# Reading the interface between a minibinder and Steinernema VPS28

The target is the Steinernema vacuolar protein sorting-associated protein 28 homolog, or possibly one domain of it: MAFSSNSVDPELMQEVRLYENSTERDQMENLSELYAVINSLECLEKLFSKDFIPEKDYSRECKKLLGQFKVVLNTVRGTDVNEFVRKYRINCPAALERIKEDRPITVRDDLGTHSTVGNAVGLLITILDQLRLNIRTMADLQPNVKELYDTLNLLSSLRDEHDVKGKVKTWLETLNKMGATEDIDDSQTRKMIFDLESAYNNFNRYLSTL

The starting design is a 70-residue minibinder: MSESTDTVSKGRDPDGRPVLIAVFEAFDGKVRVEVSAPTPVALLDAVPEGVLRFFYAALEEDVRERRRRQ

Modelled complex:
């Protein structure tokens, strides 16, 4: 297919003065860099959407381009990216979305997810420590087990491939049937530790797939 | 080309070897740029130089148009 790139031959076009001083020259160069990085980012997003680039390469290149974008944007202070795109009629919806999200599409929005995962791990460790220190009273265990279950339910949208929620739910139900000052016995303590250690290992294995 | 969009596609060079092709437009279609390379990383490496040269050409045409209006 013939493209019209030959309609603008740099060697045949005489340079027209675009600026009157070094300040204007620098501004034009910075705007051209902004144009280049936005188009590169859109090109990268199209490559990924068509499965023409491996995920690892995409993530690396996207992070680089987002970093370059911030540097270039700072050199053209006062430039609204949306107005720039409109002025030059750049069709770059994917690039604008990446800029807005400030992360490759392959990197989850970790702010909420990372905090929730951290809370779940912390609660698992806390409960295991309670059990290992022989803290076995319903009133001492139930609040943390309930919070763990509630926290794990926030992660259900991220596909929990292991039955970690089921094990935690079963122990929460057991604790809820007990009186507040009632202790779980030695057999229950050992089983709960086993179940929660197994849940932690399965949960940790799931996390390694992120 | 439904919206004068940048498009990435597969094609062949003059020797028949497979390449990836990206097409860019500037200034409402007055400037069209094609960049091609055999691999996606090579294509990305070529994009800045390709579009930069044509961006300057498009700015020059905008100056020429303003001169004609005076």
């Amino acid at each position: 297919m013939a493209f019209s790139s030959n309609s603008v031959d740099p060697e045949l076009m005489q340079e027209v003065r675009l600026y009157e001083n070094s300040t204007e020259r620098d501004q034009m160069e910075n705007l051209s860099e902004l144009y280049a990085v936005i188009n590169s980012l859109e090109c990268l997003e199209k490559l990924f959407s068509k499965d023409f680039i491996p995920e690892k390469d995409y993530s690396r290149e996207c992070k680089k381009l987002l970093g370059q974008f911030k540097v270039v944007l700072n050199t053209v202070r006062g430039t609204d990216v949306n107005e720039f795109v409109r002025k030059y009629r750049i069709n770059c919806p994917a690039a604008l979305e990446r800029i807005k999200e400030d992360r490759p599409i392959t990197v989850r929005d970790d702010l909420g997810t990372h905090s929730t995962v951290g809370n779940a791990v912390g609660l698992l460790i806390t409960i295991l420590d309670q059990l290992r220190l022989n803290i076995r009273t319903m009133a001492d265990l139930q609040p943390n087990v309930k919070e763990l279950y509630d926290t794990l339910n926030l992660l259900s949208s991220l596909r929990d491939e292991h039955d970690v929620k089921g094990k935690v739910k079963t122990w929460l139900e057991t604790l809820n049937k007990m009186g507040a000052t009632e202790d779980i016995d030695d057999s229950q303590t050992r089983k709960m530790i086993f179940d929660l250690e197994s849940a932690y290992n399965n949960f940790n294995r799931y996390l390694s797939t992120l | 080309m439904s919206e004068s969009t940048d498009t990435v596609s597969k094609g062949r060079d003059p020797d028949g070897r497979p390449v990836l092709i990206a097409v860019f437009e500037a200034f409402d279609g007055k400037v069209r740029v094609e960049v091609s390379a055999p691999t996606p990383v090579a294509l990305l490496d070529a994009v800045p130089e390709g579009v930069l040269r044509f961006f300057y050409a498009a700015l020059e045409e905008d100056v020429r148009e303003r001169r004609r209006r005076q």

The site is mostly helical. The binder's helix lies along target S32, Y35, A36 and S40 and reaches a nonpolar patch at target C43, L44 and L47, while its strands meet target K46 and F52. All structures and binding changes here come from computation, not measurement. Each variant is compared with its parent, the best design so far.

## 1. R32N

Binder R32, on the third strand, has no steady contact with the target. Does changing it to asparagine matter?

Predicted affinity falls sharply, and the parent stays. The asparagine only grazes target A2 and S4. Contacts do not explain the loss; perhaps the arginine supports the binder's own fold.

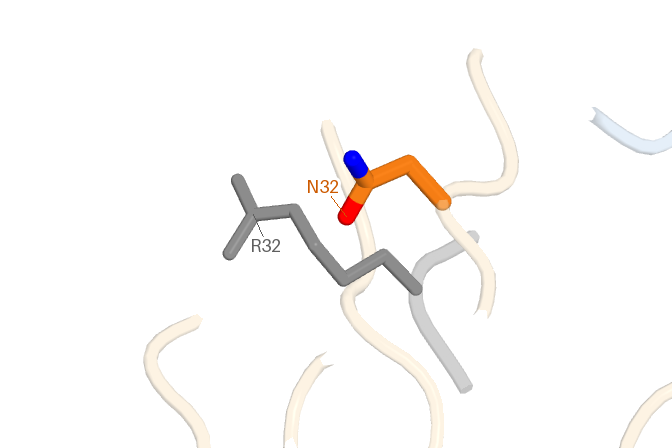
R32N, with the old binder laid onto the new pose, the old side chain gray and the new orange; target residues, blue in close-ups, are too distant to appear. Throughout, dashed lines are the polar contacts of just the one model drawn; the description keeps to bonds found in a majority of the models.

## 2. P48Y

Binder P48 sits in the helix, just brushing target A36 and S40. What happens with tyrosine here?

The variant is predicted to bind better and becomes the parent. Y48 rests against target A36 and V37, and the pose shifts: binder V41, L52 and Y56 gain target E61, E33 and M28 respectively, while binder F24 and F27 lose contacts. The ring probably fills spare space, and removing proline may also steady the helix.

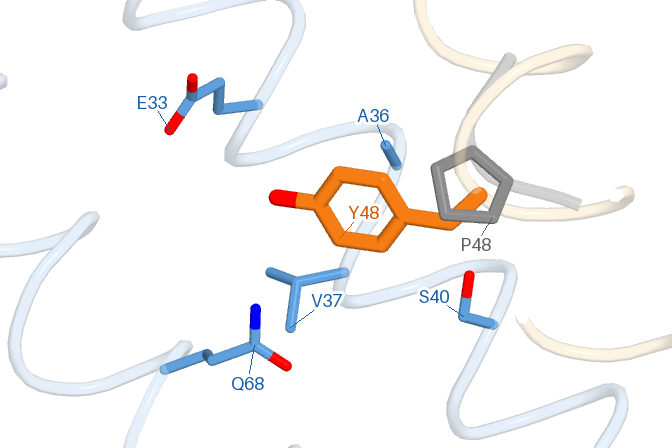
P48Y with target E33, A36, V37, S40 and Q68.

## 3. K10E

On the first strand, binder K10 lies against target F52. How does a charge reversal to glutamate fare?

It scores level with the parent and is not kept. Glutamate meets the same ring, and binder F24 regains target N39 and C43. The contact at position 10 seems indifferent to the sign of the charge.

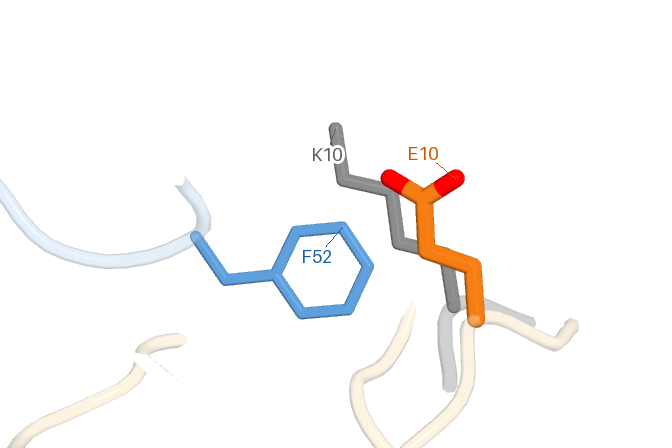
K10E beside target F52.

## 4. V41H

Early in the helix, binder V41 touches target E61. What does histidine do next to this acid?

Predicted affinity hardly moves, so valine stays. Histidine contacts target D57 and E61 and hydrogen-bonds to target R60 and E61. Those bonds may only repay the cost of taking polar groups away from water.

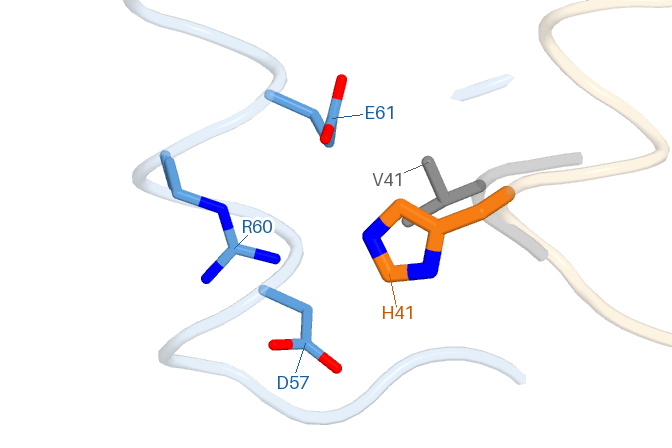
V41H with target D57, R60 and E61.

## 5. L20K

Binder L20, on the second strand, also leans on target F52. What if it becomes lysine?

The variant is predicted to bind about as well, and the parent stands. Lysine keeps the contact, its carbon chain plausibly standing in for leucine.

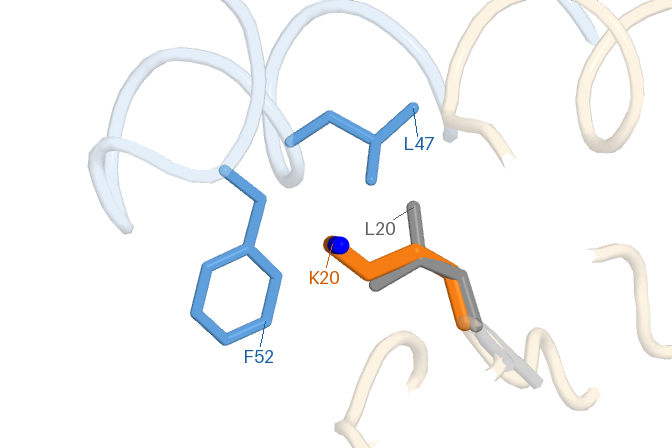
L20K near target L47 and F52.

## 6. L44W

From the helix, binder L44 nestles among target C43, L44, L47 and E61. How does this largely nonpolar patch respond to tryptophan?

The variant scores far below the parent and is dropped. It cannot be placed reliably on the target, so its contacts are unknown. The bulky ring is probably too large for the space.

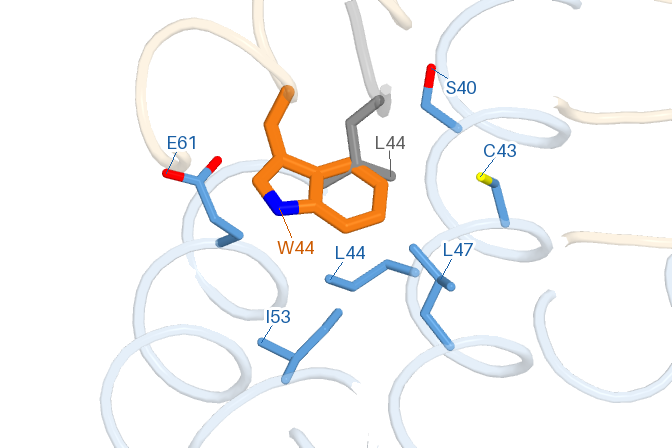
L44W with target S40, C43, L44, L47, I53 and E61.

## 7. L44V

And if binder L44, amid those same four target residues, shrinks to valine?

Predicted affinity is essentially unchanged, and leucine is retained. Valine holds only the contact with target L44, but binder L43 picks up target C43 and binder Y48 gains a backbone hydrogen bond to target S40. A smaller nonpolar group appears sufficient, perhaps because its neighbours compensate.

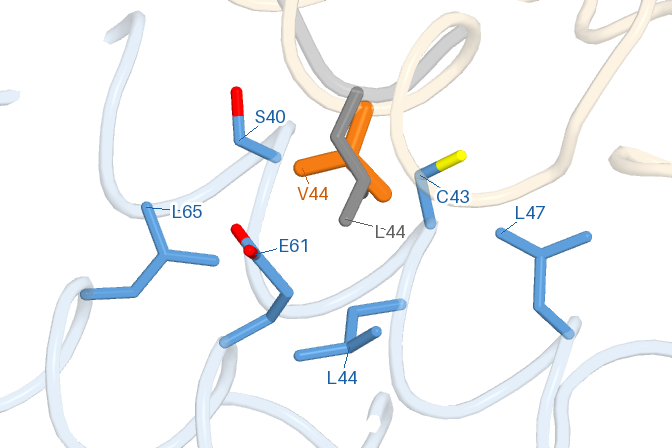
L44V among target S40, C43, L44, L47, E61 and L65.

## 8. Y56T

Further along the helix, binder Y56 covers target M28, E29 and S32, with a backbone hydrogen bond to that serine. What follows from trading it for threonine?

The two designs score alike, and tyrosine stays. Threonine gives up the packing but hydrogen-bonds to target S32. The ring may contribute less than its many contacts suggest.

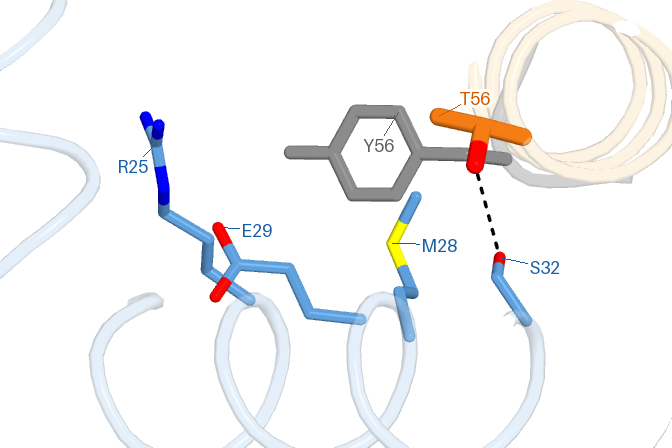
Y56T with target R25, M28, E29 and S32.

## 9. E60R

Binder E60, also in the helix, scarcely reaches target M28. Does a long, positive arginine change things?

Not appreciably: predicted affinity holds steady, and the mutation is left behind. Arginine finds target Y19, a contact that is probably too peripheral to count for much.

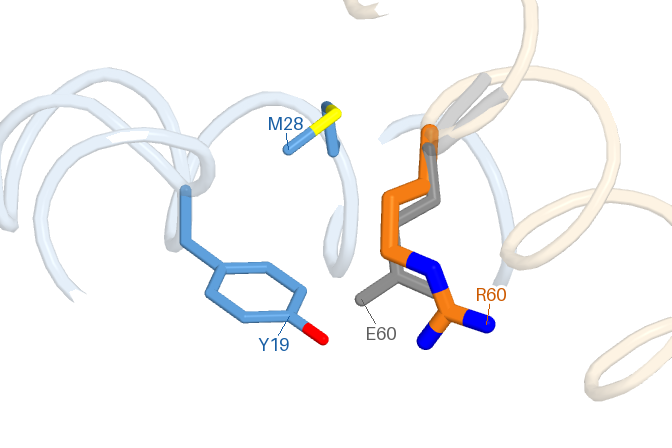
E60R near target Y19 and M28.

## 10. V41L

Return to binder V41 and its contact with target E61. What does the larger leucine do?

It scores about the same as the parent, which stays. Leucine still rests on target E61, while small contact changes appear elsewhere. Extra nonpolar bulk presumably has little to gain beside a charged surface.

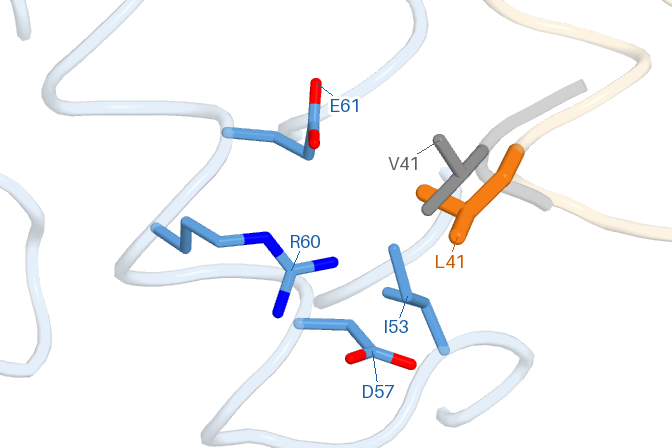
V41L with target I53, D57, R60 and E61.

## 11. E60K

Binder E60 still only skims target M28. Is lysine any different from arginine here?

Again predicted binding is about equal to the parent's, and glutamate remains. The pose shifts and lysine settles against target M28. With both basic residues neutral in effect, charge seems unimportant at this position.

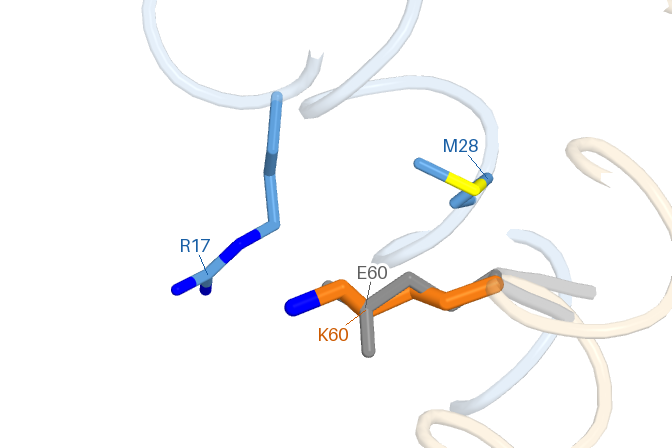
E60K with target R17 and M28, the old binder laid onto the new pose.

## 12. Y56K

Binder Y56 touches an acid, target E29, along with target M28 and S32. What happens if lysine takes its place?

Predicted affinity stays level, so the parent is unchanged. Lysine packs against target E29 and forms a salt bridge with it, losing the other contacts. As with threonine, a polar interaction may roughly replace what the ring provides.

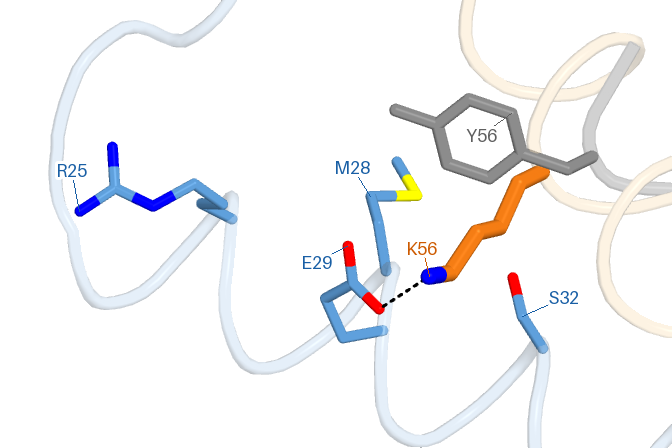
Y56K beside target R25, M28, E29 and S32.

## 13. L44S

Consider binder L44 again, against target C43, L44, L47 and E61. How does small, polar serine fare?

The variant is predicted to bind far worse and is discarded. Serine makes only glancing contact with target S40 and L65. Binder D45 comes near the like-charged target E61, but it does so with valine too. The likelier cause is lost nonpolar packing: this spot appears to need a hydrophobic group of moderate size.

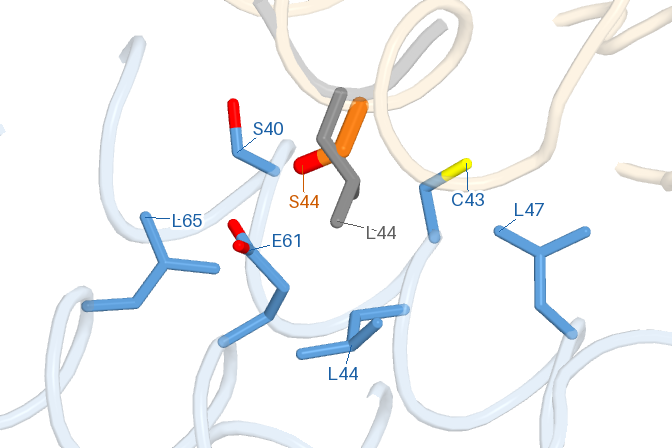
L44S among target S40, C43, L44, L47, E61 and L65.

## 14. L52F

In mid-helix, binder L52 contacts target S32, E33 and A36. What does phenylalanine make of this surface?

Predicted affinity rises, and L52F joins P48Y in the parent. The ring lies across target E29, S32 and E33, leaving target A36. Its flat face may cover the serine and the carbon stems of the glutamates better than branched leucine does.

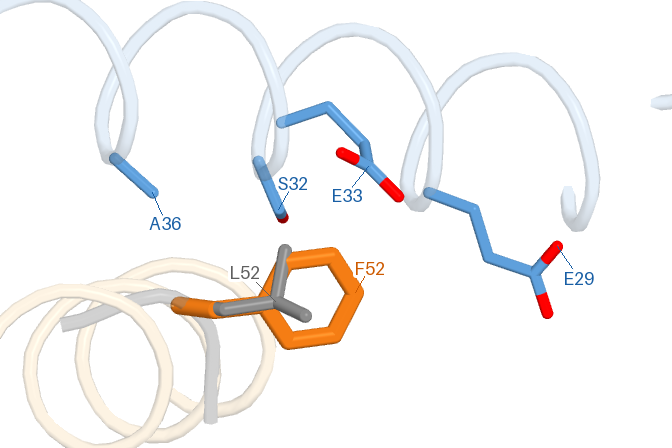
L52F with target E29, S32, E33 and A36.

## 15. V51A

Next door, binder V51 meets target Y35, A36 and N39. What is the effect of trimming it to alanine?

The variant scores on a par with the parent and is not carried forward. Alanine keeps target Y35 and A36 but loses N39. Gains elsewhere, including a backbone hydrogen bond between binder F27 and target Y88, may offset that loss.

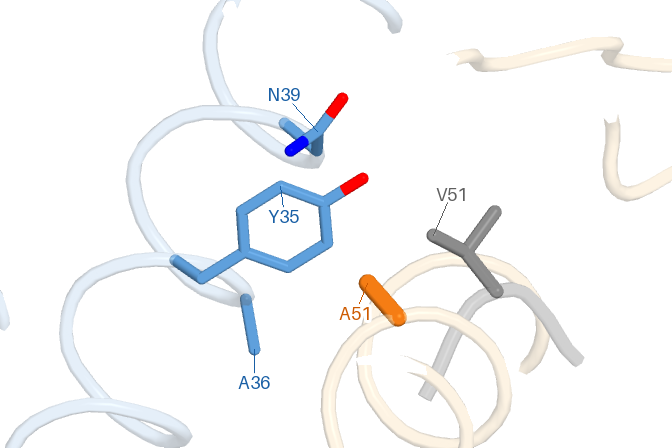
V51A facing target Y35, A36 and N39.

## 16. A26I

On the second strand, binder A26 is only just in reach of target Y35. What comes of enlarging it to isoleucine?

There is little change in predicted affinity, and alanine stays. Isoleucine packs against target Y35, but binder F54 loses its contact with that ring. One interaction seems simply to replace another.

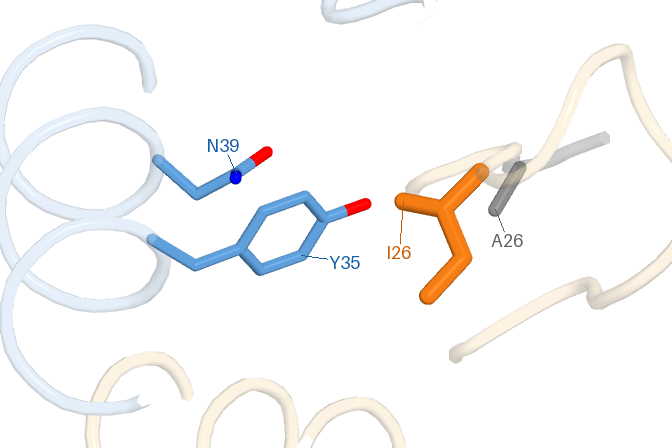
A26I near target Y35 and N39.

## 17. D6L

Binder D6, on the first strand, forms a salt bridge with target K50. What happens when leucine removes the charge?

This variant scores above the parent and takes its place. Leucine lies against target E42 and C43. Binder M1 and E3 now touch target R89, and binder S4 makes a backbone hydrogen bond with it, while binder F52 lets go of target E29. The new packing and the engaged N-terminus probably outweigh a salt bridge that must compete with water.

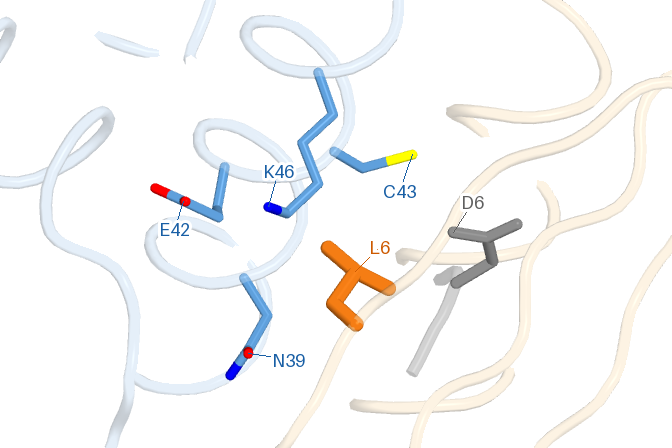
D6L with target N39, E42, C43 and K46, the old binder laid onto the new pose.

## What the target asks of a binder

The best design overall is D6L+P48Y+L52F, predicted to bind far better than the start: MSESTLTVSKGRDPDGRPVLIAVFEAFDGKVRVEVSAPTPVALLDAVYEGVFRFFYAALEEDVRERRRRQ

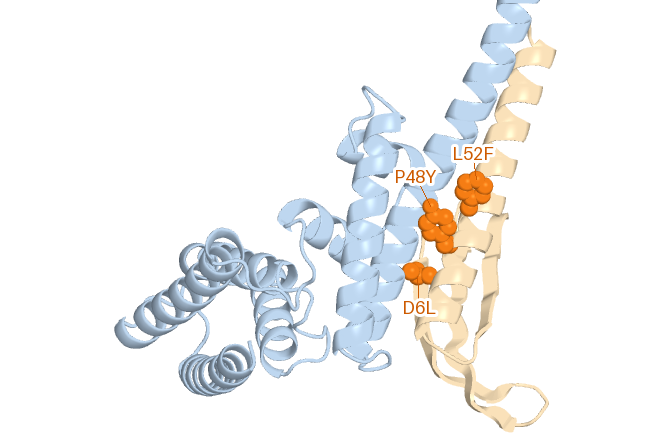
The final complex, target pale blue and binder pale orange, with the side chains changed by D6L+P48Y+L52F as orange spheres.

The predictions favor a binder helix with a well-fitted, largely nonpolar face. Binder position 44 calls for a moderate hydrophobic side chain, leucine or valine, at the patch around target L44. Aromatic rings suit the next turns: tyrosine at binder 48 against target A36 and V37, and phenylalanine at binder 52 over target S32 and E33. On the first strand, leucine at binder 6, beside target E42 and C43, is preferred to a salt-bridging aspartate.

Binder positions 10, 20, 26, 41, 51, 56 and 60 tolerate the mutations tried, and new hydrogen bonds or salt bridges there bring no clear predicted gain. What the predictions warn against is a very bulky or a small polar residue at binder 44, proline at binder 48, and asparagine in place of binder R32, which seems to matter even without a steady target contact.